# Mutations in a two-helix minibinder against bacterial MoaC

A lysine-rich surface is an awkward one to bind. Its charged side chains are long, flexible and well solvated, and a partner that covers them must make up for the water it displaces. The site considered here, on the bacterial cyclic pyranopterin monophosphate synthase MoaC, mixes lysines with asparagines and a few apolar residues, spread over a helix, neighboring strands and loops.

Target sequence: MQKKTTCVERGDKSMKITHLDNEGNINMVDVSNKQPTTRTAIAEGSITFPIKIAEDLKKNPQSKKGNIFNVAKLGGINAAKKTSDLVLLCHQINLKNVKIEIKWQENSMIVNSETTTKSETGVEIEAINAVMIALLNIYDMTKSLTKEIEINNIRLIKKTK

Starting binder, 87 residues: GRRRRRRRRRLMRRLRRLLRQLERISKELERKIAELEKAEAKAGKGDDKARKKIRKIDRELDKLMKKENRVIDQAIRVLRELRRLAQ

Predicted structure:
């Protein structure tokens, strides 16, 4: 366990991604004693529509801006790669893979993300953010159809060390 | 008009091709990551050939990740054009 981890010595452009020590000071300690390993995280979330709207979307998932699934997947992938720009204490991580799958379950679209990297830190925040932004893209493309759209149950499903 | 609809269809086809390319890159990244994990396990046991293989796989992963980033950028540009045409 590395309680003194900092991102400064990784050449990270952010330099803002730090831990605080017991006195609240920014800790610039090198994490060289922890080897990078392959890390995977899986997150999930849902967006729920009224039944009739969901049935219409199942028949035709197209909008003027493109296929709803395709836009949401791309948005989620892009968000995962940009997570350190938004989650301020999150280290910038070079994600080696981001997978997003979207499926219907009743009147909800279920979004799953899987992020993979080789790093000293986990990638669960990137997985969660990918789901969040994929869901926001779905919301944006469907908001003209109804006011009764809910984004629910965003959670981490699994992570490996 | 008719010209706008034709351009929208061309952009939609290009977007589909770019997204299929991203899926292929993702699958190749998965394969290379699995190879990396095996090589790392052998290197932990002192296998010098495994260490050389790790460096090769890392270079291949870097190339694939750079290609992925370029495809993502292209797909985003296509989506922004589609957004403009949908107004």
């Amino acid at each position: 366990m590395q309680k003194k981890t900092t991102c400064v010595e990784r050449g990270d452009k952010s330099m803002k991604i730090t831990h605080l020590d017991n006195e609240g000071n920014i800790n610039m300690v090198d994490v060289s004693n922890k080897q990078p390993t392959t890390r995977t995280a899986i997150a999930e979330g849902s967006i729920t529509f009224p039944i009739k709207i969901a049935e219409d979307l199942k028949k035709n998932p197209q909008s003027k801006k493109g296929n709803i699934f395709n836009v949401a997947k791309l948005g989620g992938i892009n968000a995962a790669k940009k997570t350190s720009d938004l989650v301020l204490l999150c280290h910038q991580i070079n994600l080696k893979n981001v997978k997003i799958e979207i499926k219907w379950q009743e009147n909800s679209m279920i979004v799953n993300s899987e992020t993979t990297t080789k790093s000293e830190t986990g990638v669960e925040i990137e997985a969660i953010n990918a789901v969040m932004i994929a869901l926001l893209n779905i919301y944006d493309m469907t908001k003209s159809l109804t006011k009764e759209i809910e984004i629910n149950n965003i959670r981490l499903i699994k992570k490996t060390k | 008009g008719r010209r706008r609809r034709r351009r929208r269809r061309r952009l939609m086809r290009r977007l589909r091709r770019l997204l299929r390319q991203l899926e292929r890159i993702s699958k190749e990244l998965e394969r290379k990551i699995a190879e990396l994990e095996k090589a790392e396990a052998k290197a932990g046991k002192g296998d010098d050939k495994a260490r050389k293989k790790i460096r090769k796989i890392d270079r291949e992963l870097d190339k694939l990740m750079k290609k992925e980033n370029r495809v993502i950028d292209q797909a985003i540009r296509v989506l922004r054009e589609l957004r403009r045409l949908a107004q």

Every structure and binding effect described here is a computational prediction, not a measurement. Each variant is built on the incumbent, the best design so far, and replaces it only if predicted to bind better. All mutations are in the binder.

## Helix 1 and the target's strands

The first mutation, A43->L, replaces an alanine in binder helix 1 that has no stable contact with the target. Its predicted consequence is that binding holds, and alanine stays. The leucine finds no partner either, so the extra apolar surface presumably lies too far from the target to matter.

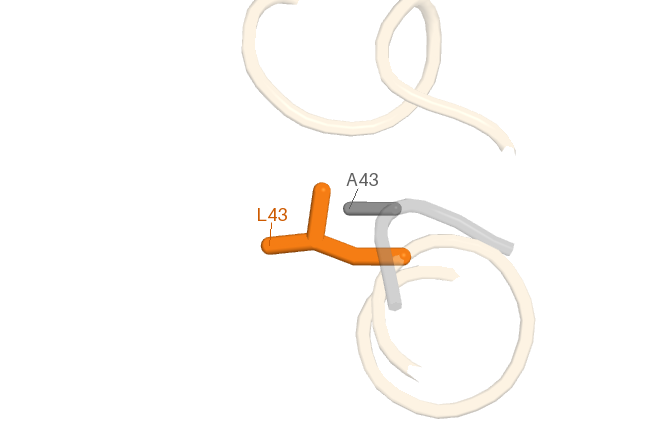
The A43->L site, with no target residue near enough to draw; close-ups show the old side chain in gray, the new one in orange and target residues in blue. Only one of the repeated predictions is pictured each time, with dashes for its possible hydrogen bonds; the text goes by what most predictions agree on, which may be fewer bonds.

E30->Q removes the charge from a glutamate that lies against target K99 and forms a salt bridge with it. Predicted binding holds steady versus the incumbent, which keeps E30. The glutamine only grazes target N97 and K99. The salt bridge appears dispensable in this background, perhaps because an exposed ion pair gains little over two separately hydrated charges.

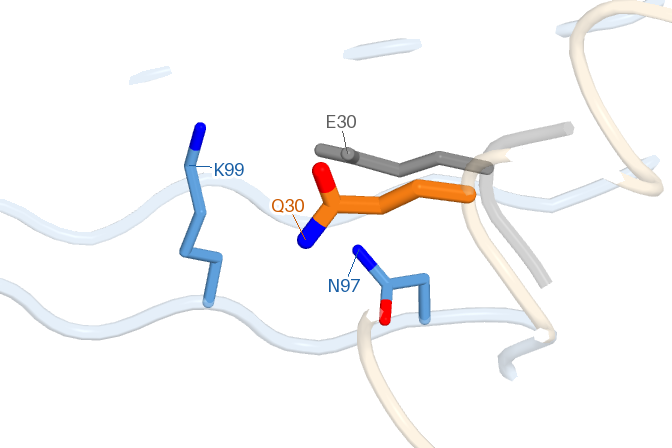
E30->Q with target N97 and K99.

I33->L rearranges the branching of a side chain that rests on target K96 and T116. Carrying it, the binder is expected to bind no differently, and I33 is retained. Leucine meets the same two residues, suggesting that the lysine's aliphatic stem and the adjacent threonine accept either shape at this size.

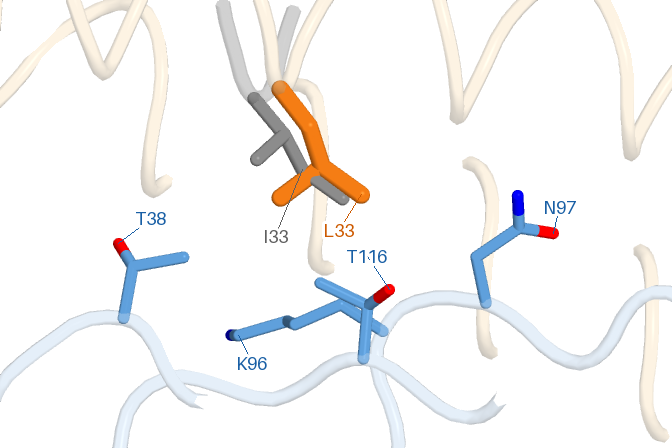
I33->L with target T38, K96, N97 and T116.

## Around target K81 and K99

In helix 2, E68->M replaces a glutamate that is salt-bridged to target K81. The computed consequence is that binding worsens, and the mutation is dropped. The variant cannot be placed on the target with confidence, so the methionine's contacts are unknown. A plausible inference is that K81 needs a polar partner here, which a thioether supplies poorly.

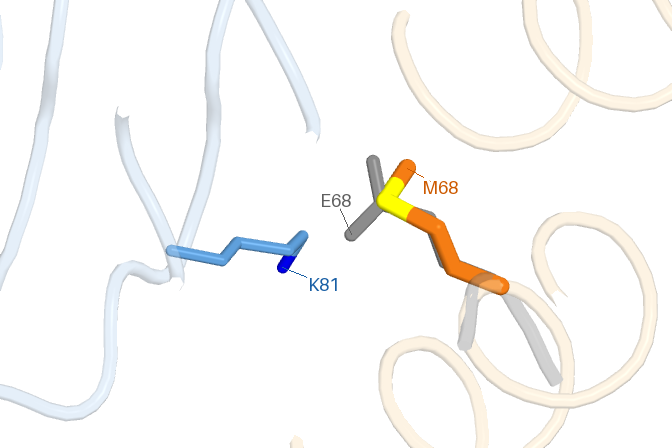
E68->M near target K81, with the variant laid onto the earlier design's pose.

The next variant combines M12->T, E30->Y and L82->D. Binder M12 brushes target G66, E30 pairs with target K99, and L82 has no lasting contact. Modelled binding stays level with the incumbent, and none of the three is kept. T12 and D82 make no persistent contact, while Y30 just reaches target N97. The K99 salt bridge is again lost without evident cost, although offsetting effects among the mutations cannot be excluded.

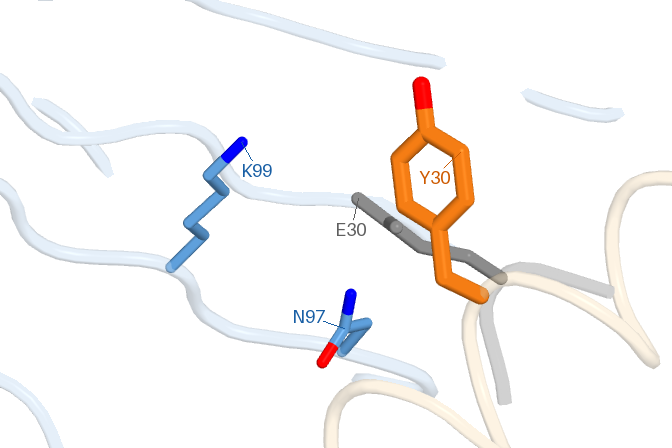
E30->Y with target N97 and K99.

## The helical face around target N70 and L74

R16->D reverses the charge of a helix 1 residue that has no stable target contact. With it, the binder is predicted to bind more strongly, and this variant becomes the incumbent. The aspartate lightly touches target N70, and binder L19 now packs against target L74 as well as N70. So faint a contact from D16 is unlikely to be the whole explanation. Both this end of the binder and the site are rich in basic residues, so the reversal may ease repulsion and let the helix settle against the target.

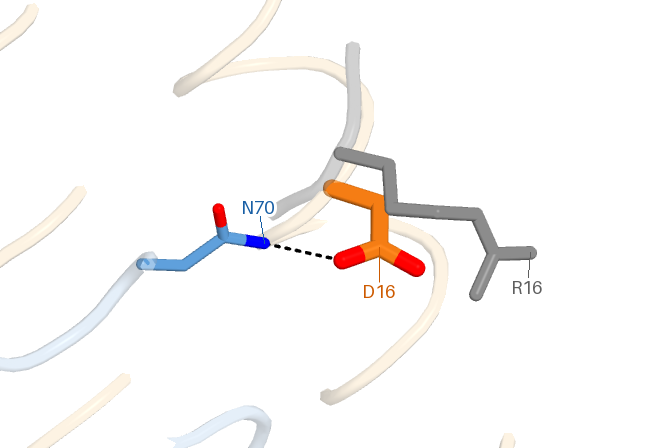
R16->D with target N70.

L19->M, N69->D and I76->L are introduced together. In the incumbent, L19 lies against target N70 and L74, N69 hydrogen-bonds to target K81, and I76 skims target L74 and N78. The predicted consequence is a large improvement in binding, and all three are carried forward.

M19 keeps both of the leucine's contacts and adds target K73, D69 turns the hydrogen bond with K81 into a salt bridge, and L76 packs against L74 more fully. Binder E30 meanwhile stops packing on target K99, though their salt bridge remains. Each change is chemically reasonable: flexible methionine can follow an uneven surface, aspartate complements lysine, and leucine places its bulk farther from the backbone than isoleucine does. No variant separates them, so the gain belongs to the set.

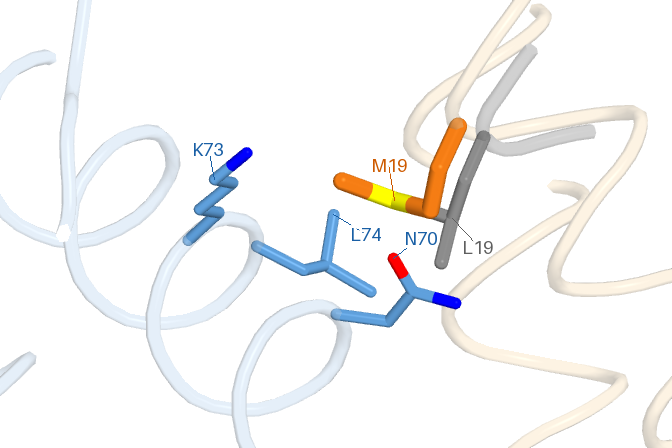
L19->M with target N70, K73 and L74.

M12->D puts a short, charged side chain in place of a methionine that now rests on the target loop at Q62 and G66. Computed binding is about the same as the incumbent's, so M12 remains. The aspartate makes only glancing contact with target Q62, G66 and N67, and binder L82 no longer packs against target K65. As the earlier variant containing threonine also hinted, methionine at this edge seems to contribute little.

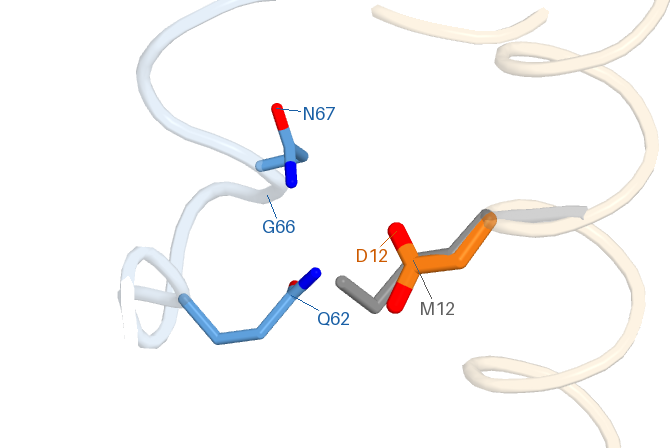
M12->D with target Q62, G66 and N67, with the old binder laid onto the new pose.

L22->I alters a residue in marginal contact with target L74. The resulting binder is predicted to be neither stronger nor weaker, and L22 is retained. Isoleucine makes a similarly slight contact with target I77, and binder S26 gains a backbone hydrogen bond to target N97. Position 22 seems to border the apolar patch, with neither isomer engaging it closely.

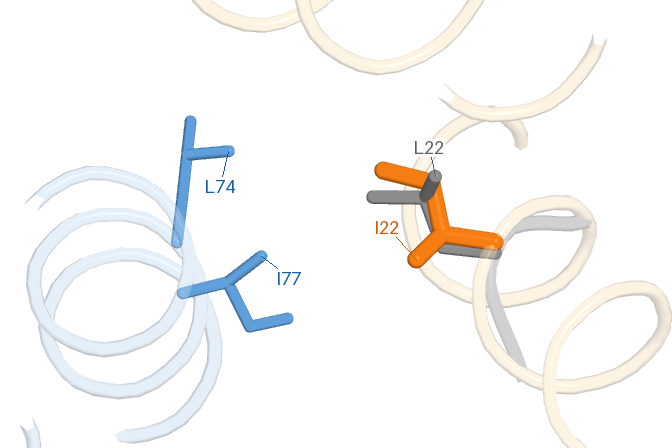
L22->I with target L74 and I77.

## The polar flanks

E30->I returns to the glutamate paired with target K99, which in this incumbent also sits near the like charge of target E114. Here the prediction is that binding worsens, and the mutation is discarded. Isoleucine only brushes target N97 and K99, and binder L29 loses its packing against N97. Loss of the salt bridge is an incomplete explanation, since the glutamine and tyrosine variants lose it too, albeit in an earlier background. Both of those retain a polar group, whereas a purely apolar, β-branched residue may fit this polar surface poorly and disturb its neighbor.

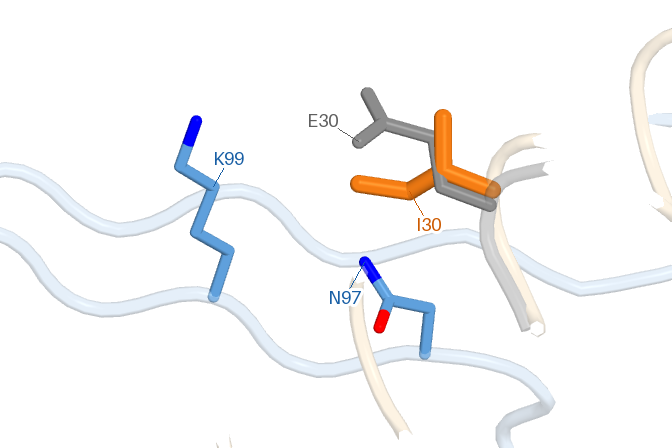
E30->I with target N97 and K99.

E37->V shortens and neutralizes a side chain that lies against target T38. Modelled binding is unchanged relative to the incumbent, and E37 stays. Valine packs against the same threonine, which suggests that this contact relies on the carbon portion of the side chain and has little need of the carboxylate.

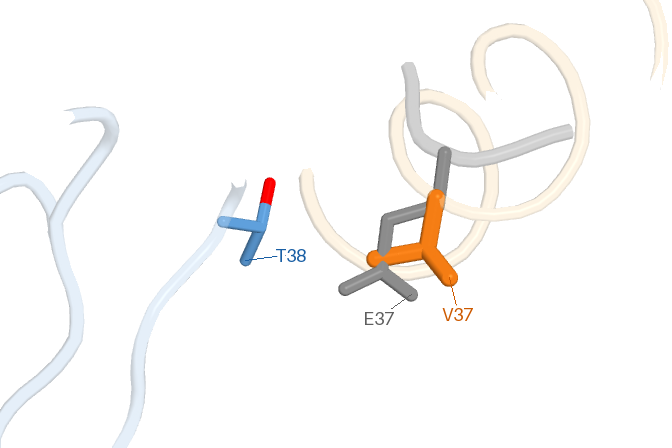
E37->V with target T38.

E68->Q replaces one of the two carboxylates now bridging to target K81 with an amide of similar size. Carrying it, the binder is expected to match the incumbent, which is left as it is. The glutamine hydrogen-bonds to K81. Taken with the methionine variant, this suggests that a polar partner matters more than charge at position 68. The comparison is imperfect, because binder D69, absent from that earlier variant, may now compensate.

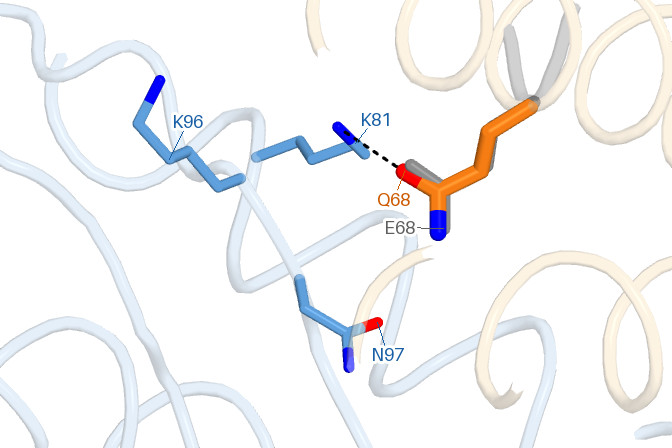
E68->Q with target K81, K96 and N97.

I54->K adds a positive charge in helix 2, where the isoleucine makes slight contact with target K118. The computed result is that binding holds, and the mutation is not adopted. K54 has no stable target contact. Elsewhere, binder E37 gains a hydrogen bond to target T38, and binder L61 loses its packing against target K96. The new lysine can presumably turn toward solvent and avoid the like charge of K118.

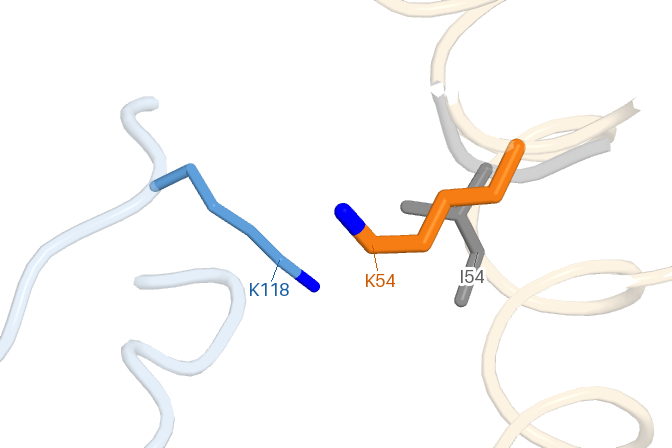
I54->K with target K118.

## The strand around target N97

L29->Q substitutes a polar side chain for a leucine that packs against target N97. Predicted binding improves over the incumbent, and the mutation is carried forward. Glutamine preserves that packing and adds hydrogen bonds to N97 and to the backbone of target K96. Around it, binder S26 gains a backbone hydrogen bond to N97, and binder E30 and E68 pack against target K99 and K81, respectively, while binder M65 loses its packing against K96. The likely reason for the gain is that an amide can satisfy polar groups on the strand that leucine merely covers.

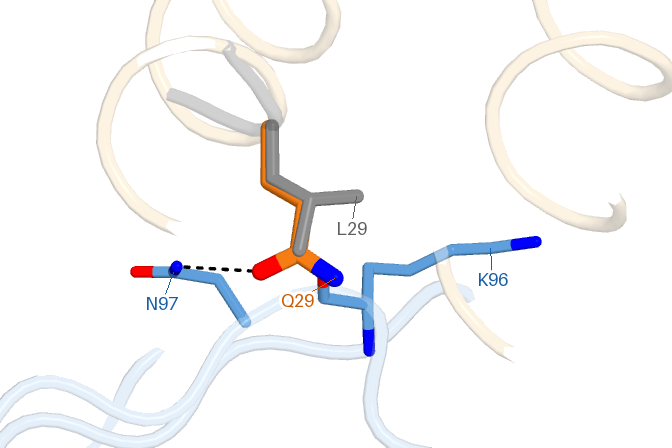
L29->Q with target K96 and N97, with the old binder laid onto the new pose.

R4->K, M12->D and S26->N are combined in one variant. Binder R4 has no persistent contact, M12 rests on target G66, and S26 forms hydrogen bonds with target N97, including one through the backbone. With these mutations the binder is predicted to be weaker, and the incumbent stands.

Neither K4 nor D12 holds a contact, and N26 bonds to the backbone of target V98 in place of N97. Binder Q29 loses its hydrogen bond to N97, and binder E30 and I72 lose their packing against target K99 and I77, respectively. A new hydrogen bond from binder R8 to the backbone of target K64 evidently does not compensate. Because M12->D was neutral earlier and R4->K is conservative, disruption of the N97 network by the larger asparagine is the leading suspect, though it is not tested alone.

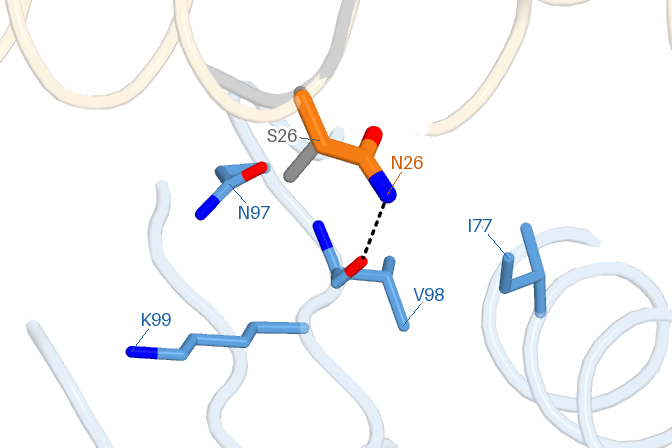
S26->N with target I77, N97, V98 and K99.

## The resulting interface

The best design carries R16->D, L19->M, L29->Q, N69->D and I76->L. It is predicted to bind far better than the starting design, with a confidently modelled interface.

Final binder: GRRRRRRRRRLMRRLDRLMRQLERISKEQERKIAELEKAEAKAGKGDDKARKKIRKIDRELDKLMKKEDRVIDQALRVLRELRRLAQ

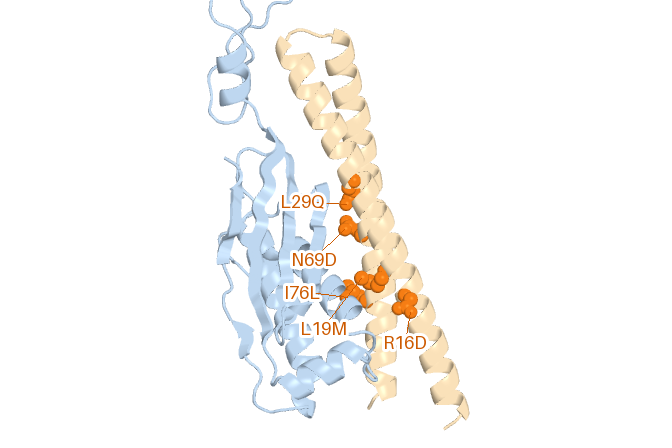
The final complex, with the target in pale blue, the binder in pale orange and side chains that differ from the start as orange spheres.

The predictions favor an apolar center on the target's helix. Binder M19, A75 and L76 gather around target L74, while binder I72 covers target I77 and K81, and binder L79 meets target V71. Beside this patch, they favor aspartate over arginine at binder position 16, where it now hydrogen-bonds to target N70. Along the strand, they favor the small hydroxyl of binder S26 and the amide of Q29, both bonded to target N97, with isoleucine or leucine at position 33 against target K96 and T116.

The target's lysines are met by acidic residues in the model. Binder E68 and D69 pair with target K81, binder E30 with K99, binder D62 with K96, and binder E40 and D58 with K118, although the last three acids were never varied. Positions 30 and 68 each accept glutamine, so polarity appears more important there than charge. The predictions argue against purely apolar replacements at those two positions and, less certainly, against enlarging S26. The substitutions tried at the peripheral positions 12, 22, 37, 43 and 54 offer no predicted gain.